# Substitutions in a minibinder against a lipocalin-like protein

The target is a lipocalin-like domain-containing protein from a Saprospiraceae bacterium. The site spans several strands and their neighbouring loops, with a mix of hydrophobic, polar and acidic side chains. The binder is a helical miniprotein of 63 residues.

Target sequence: MKPFSFFLLLSLLALIACNKEDDTPEPSPGNCIVQYTYNGVETTDVVIACTYLDGTLNVGATGVDDSQIQIDPITAPGTFSSLNNDPMVFVAIKLDDGTQVFGVDVTVKVEKLTATESSGTFSGEFADFAGGMYTITGGKFEAAY

Starting binder sequence: NFEEEIEEIIEEAEEVLKKGGKSNKPFAEVLKIKVMLLKNSKSPKIRKRLFKSIKFLLKKAKQ

Structure prediction before any mutation:
Amino acid sequence: MKPFSFFLLLSLLALIACNKEDDTPEPSPGNCIVQYTYNGVETTDVVIACTYLDGTLNVGATGVDDSQIQIDPITAPGTFSSLNNDPMVFVAIKLDDGTQVFGVDVTVKVEKLTATESSGTFSGEFADFAGGMYTITGGKFEAAY
Amino acid sequence: NFEEEIEEIIEEAEEVLKKGGKSNKPFAEVLKIKVMLLKNSKSPKIRKRLFKSIKFLLKKAKQ
Repeated sequence: MKPFSFFLLLSLLALIACNKEDDTPEPSPGNCIVQYTYNGVETTDVVIACTYLDGTLNVGATGVDDSQIQIDPITAPGTFSSLNNDPMVFVAIKLDDGTQVFGVDVTVKVEKLTATESSGTFSGEFADFAGGMYTITGGKFEAAY
Repeated sequence: NFEEEIEEIIEEAEEVLKKGGKSNKPFAEVLKIKVMLLKNSKSPKIRKRLFKSIKFLLKKAKQ
């Protein structure tokens, strides 16, 4: 008579229900955005192209999107300046009135950088081709590639 | 003389843009935009910042 051993063995199988949540989120085409604040007004810009290829991060495409962030090269999260940078840092925004402005003293903080996505913040001074100067705050980007 | 340095760096940058050839196209576009901003800027603060930025890009191009 062995009533003791077969009653205890059944409890071990309950652990096999370890849920395989495949937490690999599918990339979303809509996760390609730039946000910023100018004159107290928040803007969200959905950009067409986000890429991370050969150590070059692009959020938005030159001549196509209203907003663009480029850092080249970048291999890890960090804080990057358009003035004293190594790597190159480029930021461009088209304001709601159609004014194209370019970063002249901008800091980009890349908080996340992986092979499939990145995110971060930016802020600083921008200029247009007519000598106008613009302060942008609350900059944020999210990029899936 | 800072204005002389500005004129010299613009000439150097324009020479790099003119040669073009092997240049990374996104690098060349960024350099061109910054040169145009510097040429059109009247603010001493912006001119100094653009000078530093262009100087850095030209240094990177020589590597």

All structures here, and all verdicts on whether binding strengthens, weakens or holds, are computed rather than measured. Each design is made from and compared with the incumbent, the best design so far. The first incumbent is the starting binder, which cannot be placed on the target with confidence.

## Design 1: N24R

Q: Does the binder attach to the target better after N24R?

A: No, it is predicted to attach about as before. A loop asparagine becomes a longer, positively charged arginine, but neither version has a reliable position on the target. The starting binder stays.

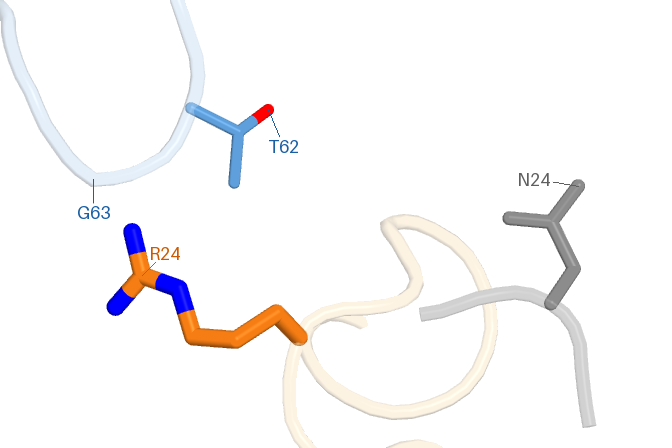
N24R near target Thr62 and Gly63, with the old binder overlaid on the new pose, the old side chain gray, the new one orange and target residues blue. Here and below, any dashes link polar atoms that lie close in one sampled model; the text goes by what most predictions agree on, which may be fewer bonds.

## Design 2: M36P/I46K

Q: I need a binder at least as good as the incumbent. Does M36P/I46K clear that bar?

A: No, it is predicted to fall short, and is dropped. Proline may disrupt helix 2, while lysine puts a charge at a hydrophobic position in helix 3. Either could hurt, and no dependable contacts distinguish them.

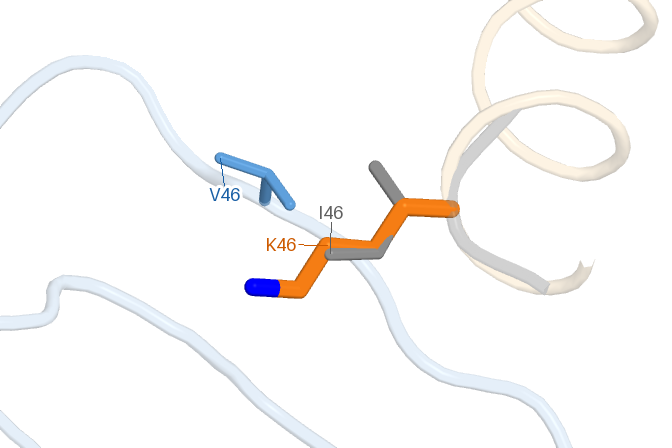
I46K near target Val46, with the old binder overlaid on the new pose.

## Design 3: L50V

Q: In terms of binding, is L50V an improvement or a regression?

A: Neither; it is predicted to perform on par. Valine shortens this helix 3 side chain but keeps it hydrophobic. The binder's placement remains uncertain, and leucine stays.

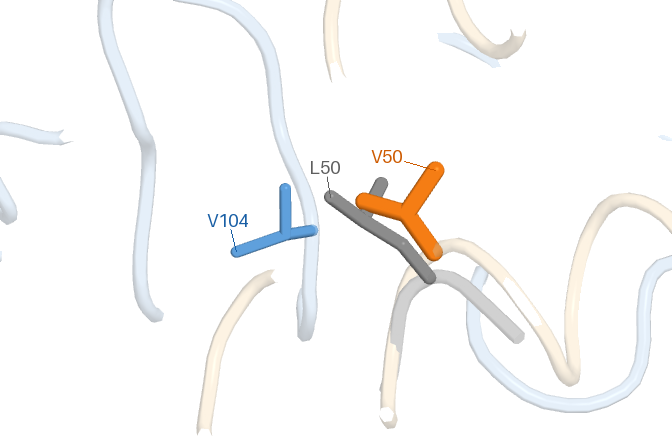
L50V with target Val104.

## Design 4: R49Q

Q: Does binding get worse or better with R49Q?

A: Most likely neither, by prediction. Glutamine removes a positive charge from helix 3 while remaining polar. No trustworthy interface emerges, and the substitution is not kept.

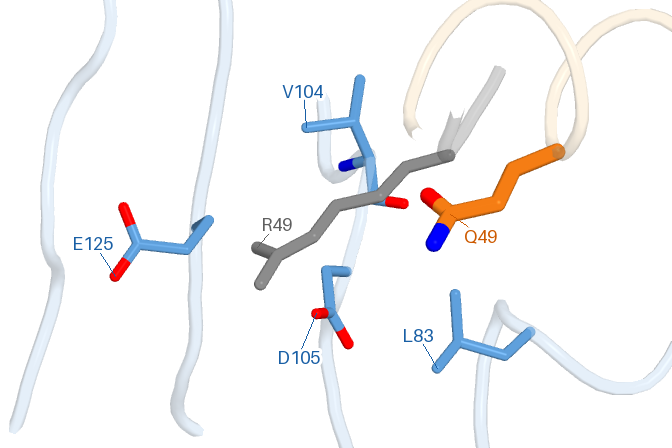
R49Q with target Leu83, Val104, Asp105 and Glu125.

## Design 5: L37I/S53H

Q: After L37I/S53H, does the binder attach better than before?

A: No, it is predicted to attach less well, so neither substitution is kept. Isoleucine branches closer to the backbone of helix 2, and histidine replaces a small hydroxyl group with a ring in helix 3. Without a settled pose, the cause is unclear.

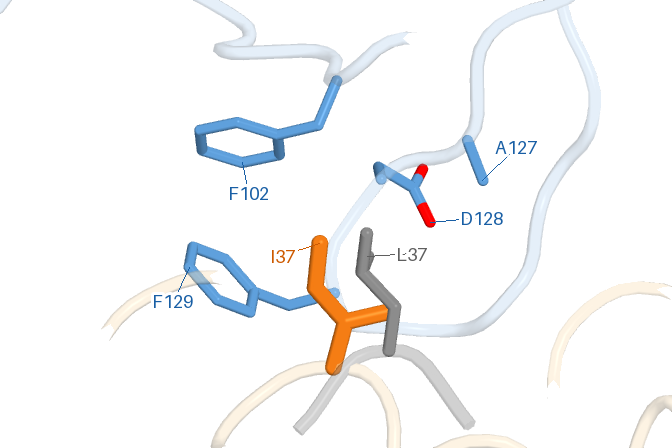
L37I with target Phe102, Ala127, Asp128 and Phe129.

## Design 6: L37W

Q: Is L37W at least as good as the incumbent?

A: No, its computed binding falls short. Tryptophan may be too bulky for this helix 2 position, although there are no reliable contacts to confirm that. Leucine stays.

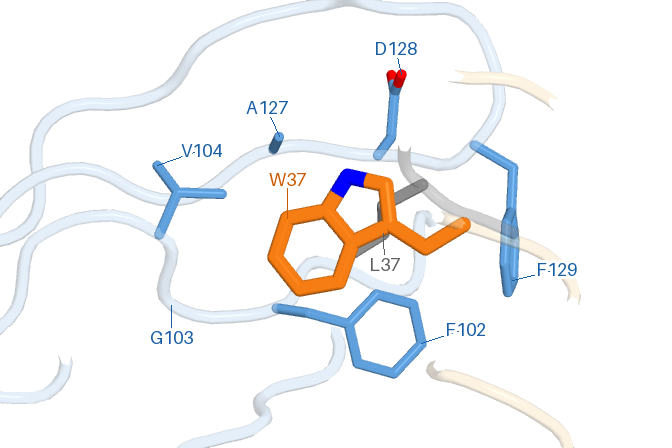
L37W with target Phe102, Gly103, Val104, Ala127, Asp128 and Phe129.

## Design 7: V30A/R49K

Q: Is V30A/R49K a step forward or back for binding?

A: Neither; it is modelled as on par. Alanine trims a hydrophobic side chain in helix 2, and lysine preserves the charge in helix 3. The pose is still unresolved, and the starting binder remains the incumbent.

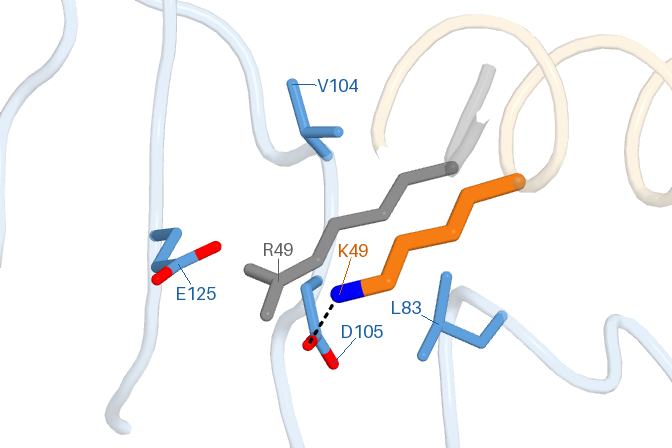
R49K with target Leu83, Val104, Asp105 and Glu125.

## Design 8: E29R

Q: Can you tell me whether binding gets worse or better with E29R?

A: Better, most likely, according to the prediction. The binder now has a confident pose, in which its Arg29, on helix 2, lies against target Thr62 and Phe90 and hydrogen-bonds to target Gln68.

Arginine offers a long stem for packing and a tip that donates hydrogen bonds, which glutamate's carboxylate cannot do. The charge reversal may also suit a site with several acidic residues. E29R is carried forward.

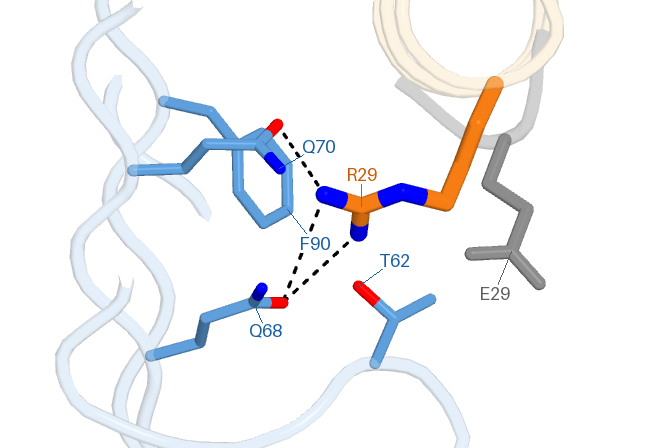
E29R with target Thr62, Gln68, Gln70 and Phe90.

## Design 9: R49K/L50E

Q: Could you say whether the binder attaches better after R49K/L50E?

A: No, it is expected to attach less well. In the incumbent's helix 3, Arg49 touches target Leu83 and forms a salt bridge with target Asp105, while binder Leu50 rests on target Val104. With both substitutions, the pose becomes uncertain again.

Placing charged glutamate against a hydrophobic valine is a plausible cause, though L50E is not tested alone. The pair is dropped.

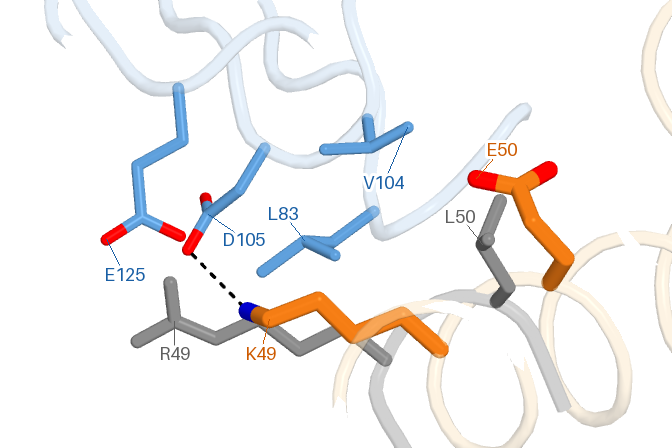
R49K/L50E with target Leu83, Val104, Asp105 and Glu125.

## Design 10: F56N

Q: Does F56N clear the bar set by the incumbent?

A: Yes, and it is predicted to surpass it by a wide margin. Binder Phe56, on helix 3, lies against a polar target loop at Asn84, Asn85 and Asp86. The asparagine replacing it still touches target Asn84 and makes a hydrogen bond to the backbone of target Leu83. A small amide probably suits this loop better than a nonpolar ring.

Elsewhere, binder Lys52 gains contact with target Leu83, and binder Leu57 with target Met88, while binder Lys34 loses its hydrogen bonds to target Asn85 and the Ser82 backbone. F56N joins E29R in the incumbent.

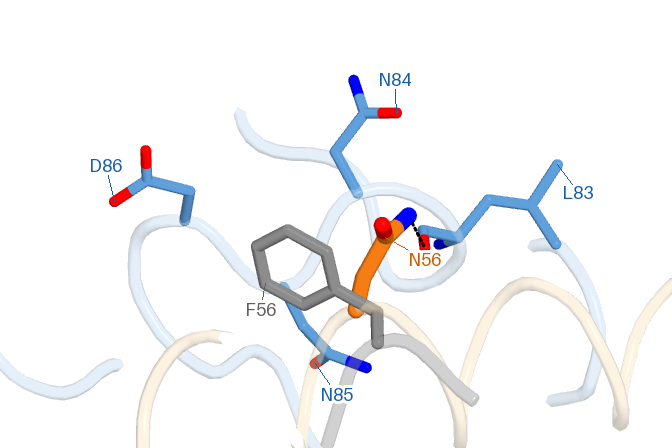
F56N with target Leu83, Asn84, Asn85 and Asp86.

## Design 11: R49Q

Q: On this incumbent, is R49Q an improvement or a regression?

A: Neither; predicted binding is on par. Glutamine keeps arginine's packing against target Leu83, Val104 and Asp105, and trades the salt bridge with Asp105 for a hydrogen bond. A neutral polar partner appears sufficient here. The incumbent is unchanged.

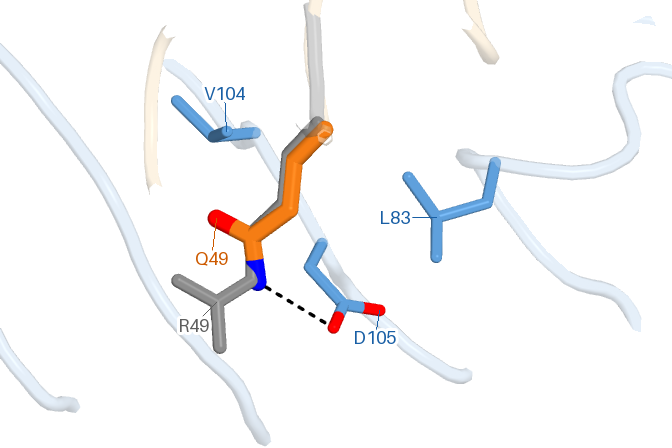
R49Q with target Leu83, Val104 and Asp105.

## Design 12: M36I

Q: Does M36I make binding worse or better?

A: Most likely neither, as modelled. At this helix 2 position, methionine and isoleucine both lean on target Phe129, suggesting that the ring accepts either hydrophobic shape. Methionine stays.

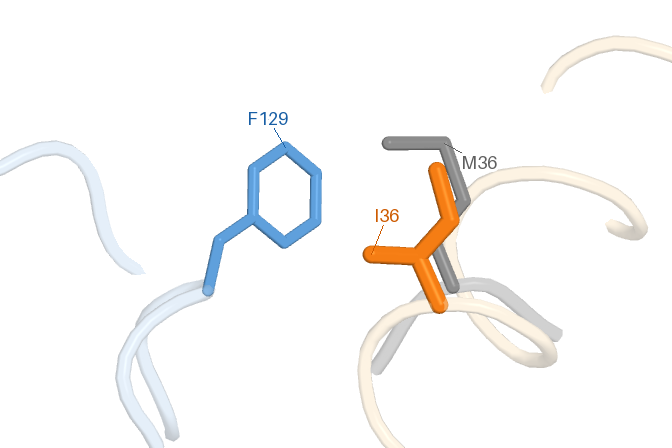
M36I with target Phe129.

## Design 13: R49Y

Q: With R49Y, does the binder attach better than before?

A: No, it is predicted to attach less well. Tyrosine still contacts target Leu83, Val104 and Asp105, but the salt bridge disappears with no hydrogen bond in its place. Since neutral glutamine is tolerated, the likely problem is that the rigid ring leaves Asp105 without a polar partner at this position. R49Y is dropped.

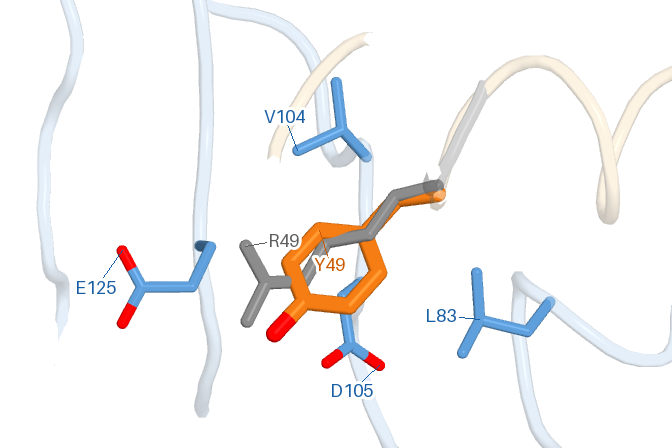
R49Y with target Leu83, Val104, Asp105 and Glu125.

## Design 14: L57F

Q: I need to match the incumbent at least. Does L57F manage that?

A: No, it falls short in the prediction. Like leucine, phenylalanine at this helix 3 position meets target Asn85 and Met88, but binder Lys52 loses contact with target Leu83. The larger ring may nudge the helix away from the target loop. Leucine stays.

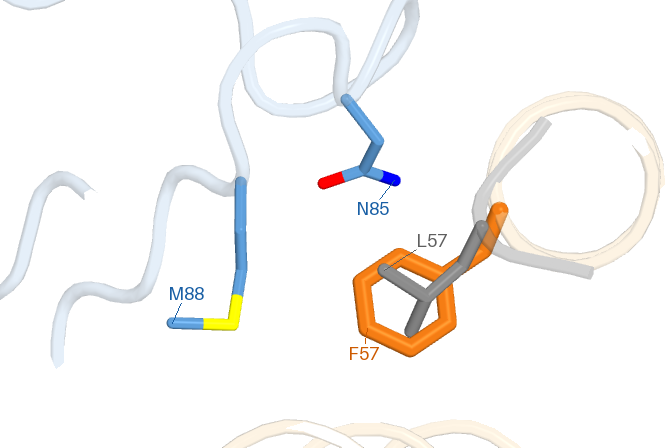
L57F with target Asn85 and Met88.

## Design 15: P26N/R49K

Q: For binding, is P26N/R49K an improvement or a regression?

A: A predicted improvement. On helix 2, binder Pro26 only grazes target Gln70 and Met88, whereas asparagine sits against Gln70 and hydrogen-bonds to it. On helix 3, binder Lys49 keeps arginine's packing and forms salt bridges with target Glu125 as well as Asp105. Binder Lys45 also gains a salt bridge with target Glu125.

Both the new hydrogen bond and the wider charge pairing could help, so neither substitution can take the credit alone. Both are carried forward.

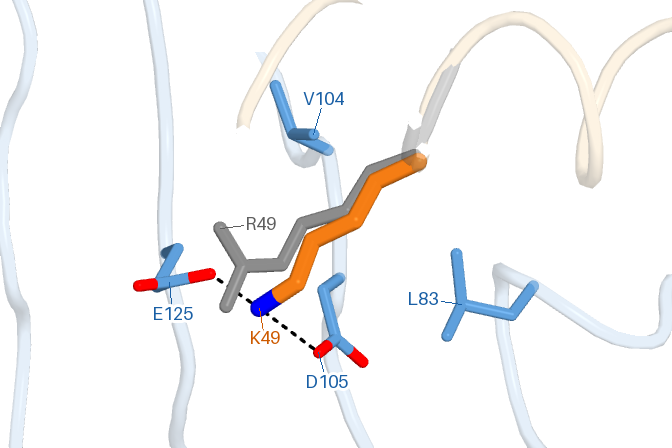
R49K with target Leu83, Val104, Asp105 and Glu125.

## Design 16: F27L

Q: Is binding worse or better with F27L?

A: Most likely neither, as computed. Both side chains only brush target Met88 from helix 2, so the position probably contributes little. Binder Lys34 and Asn56 gain hydrogen bonds to the backbones of target Gly103 and Asn84, respectively, without an evident benefit. Phenylalanine stays.

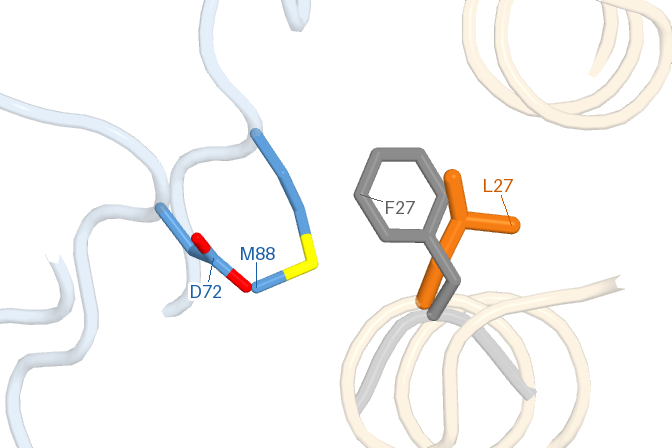
F27L with target Asp72 and Met88.

## Design 17: V30I/K60R

Q: Does the binder attach better after V30I/K60R?

A: No, it is expected to attach about as before. On helix 2, isoleucine covers target Met88 and Phe90 as valine does. On helix 3, arginine keeps lysine's salt bridge with target Asp86, while its packing shifts from Asp86 to Met88. Binder Asn26 adds a hydrogen bond to target Asp72. Both substitutions preserve the side chain's character, which may explain the tie, and neither is kept.

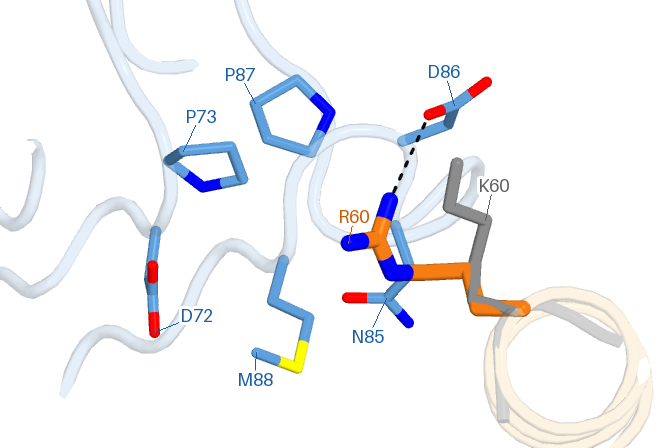
K60R with target Asp72, Pro73, Asn85, Asp86, Pro87 and Met88.

## The resulting binder

The best design overall is design 15, which carries P26N/E29R/R49K/F56N. It has a confidently modelled interface and is predicted to bind far better than the starting binder.

Final binder sequence: NFEEEIEEIIEEAEEVLKKGGKSNKNFARVLKIKVMLLKNSKSPKIRKKLFKSIKNLLKKAKQ

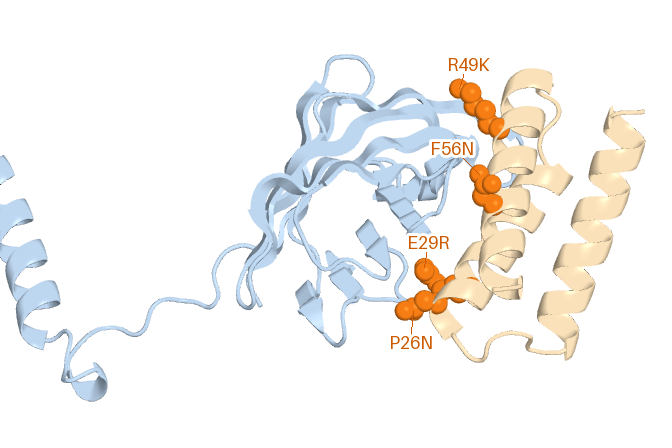
The whole final complex, with the target pale blue, the binder pale orange and side chains that differ from the start as orange spheres.

## What this target wants from a binder

The predictions favor a hydrophobic centre supplied by two helices. From binder helix 2, Val30, Ile33, Met36 and Leu37 together cover target Met88, Phe90, Phe102 and Phe129. From helix 3, Ile46 and Leu50 meet target Val104, and binder Leu57 meets target Met88.

Around that centre, they favor matched polar groups. Binder position 56, the source of the largest predicted gain, prefers a small amide that can bond to the target's loop backbone, and binder Ser53 bonds to the same loop. Arginine at binder position 29 and asparagine at 26 engage target Gln68 and Gln70. Binder position 49 suits a flexible hydrogen-bond donor facing target Asp105, and positive charges at binder positions 45 and 60 pair with target Glu125 and Asp86.

The predictions disfavor aromatic bulk at binder positions 37, 49, 56 and 57, and glutamate at 29. M36P/I46K, L37I/S53H and R49K/L50E also lose ground. They suggest caution with mid-helix proline, charges in the hydrophobic centre and reshaping at positions 37 and 53, although those effects are seen only in pairs.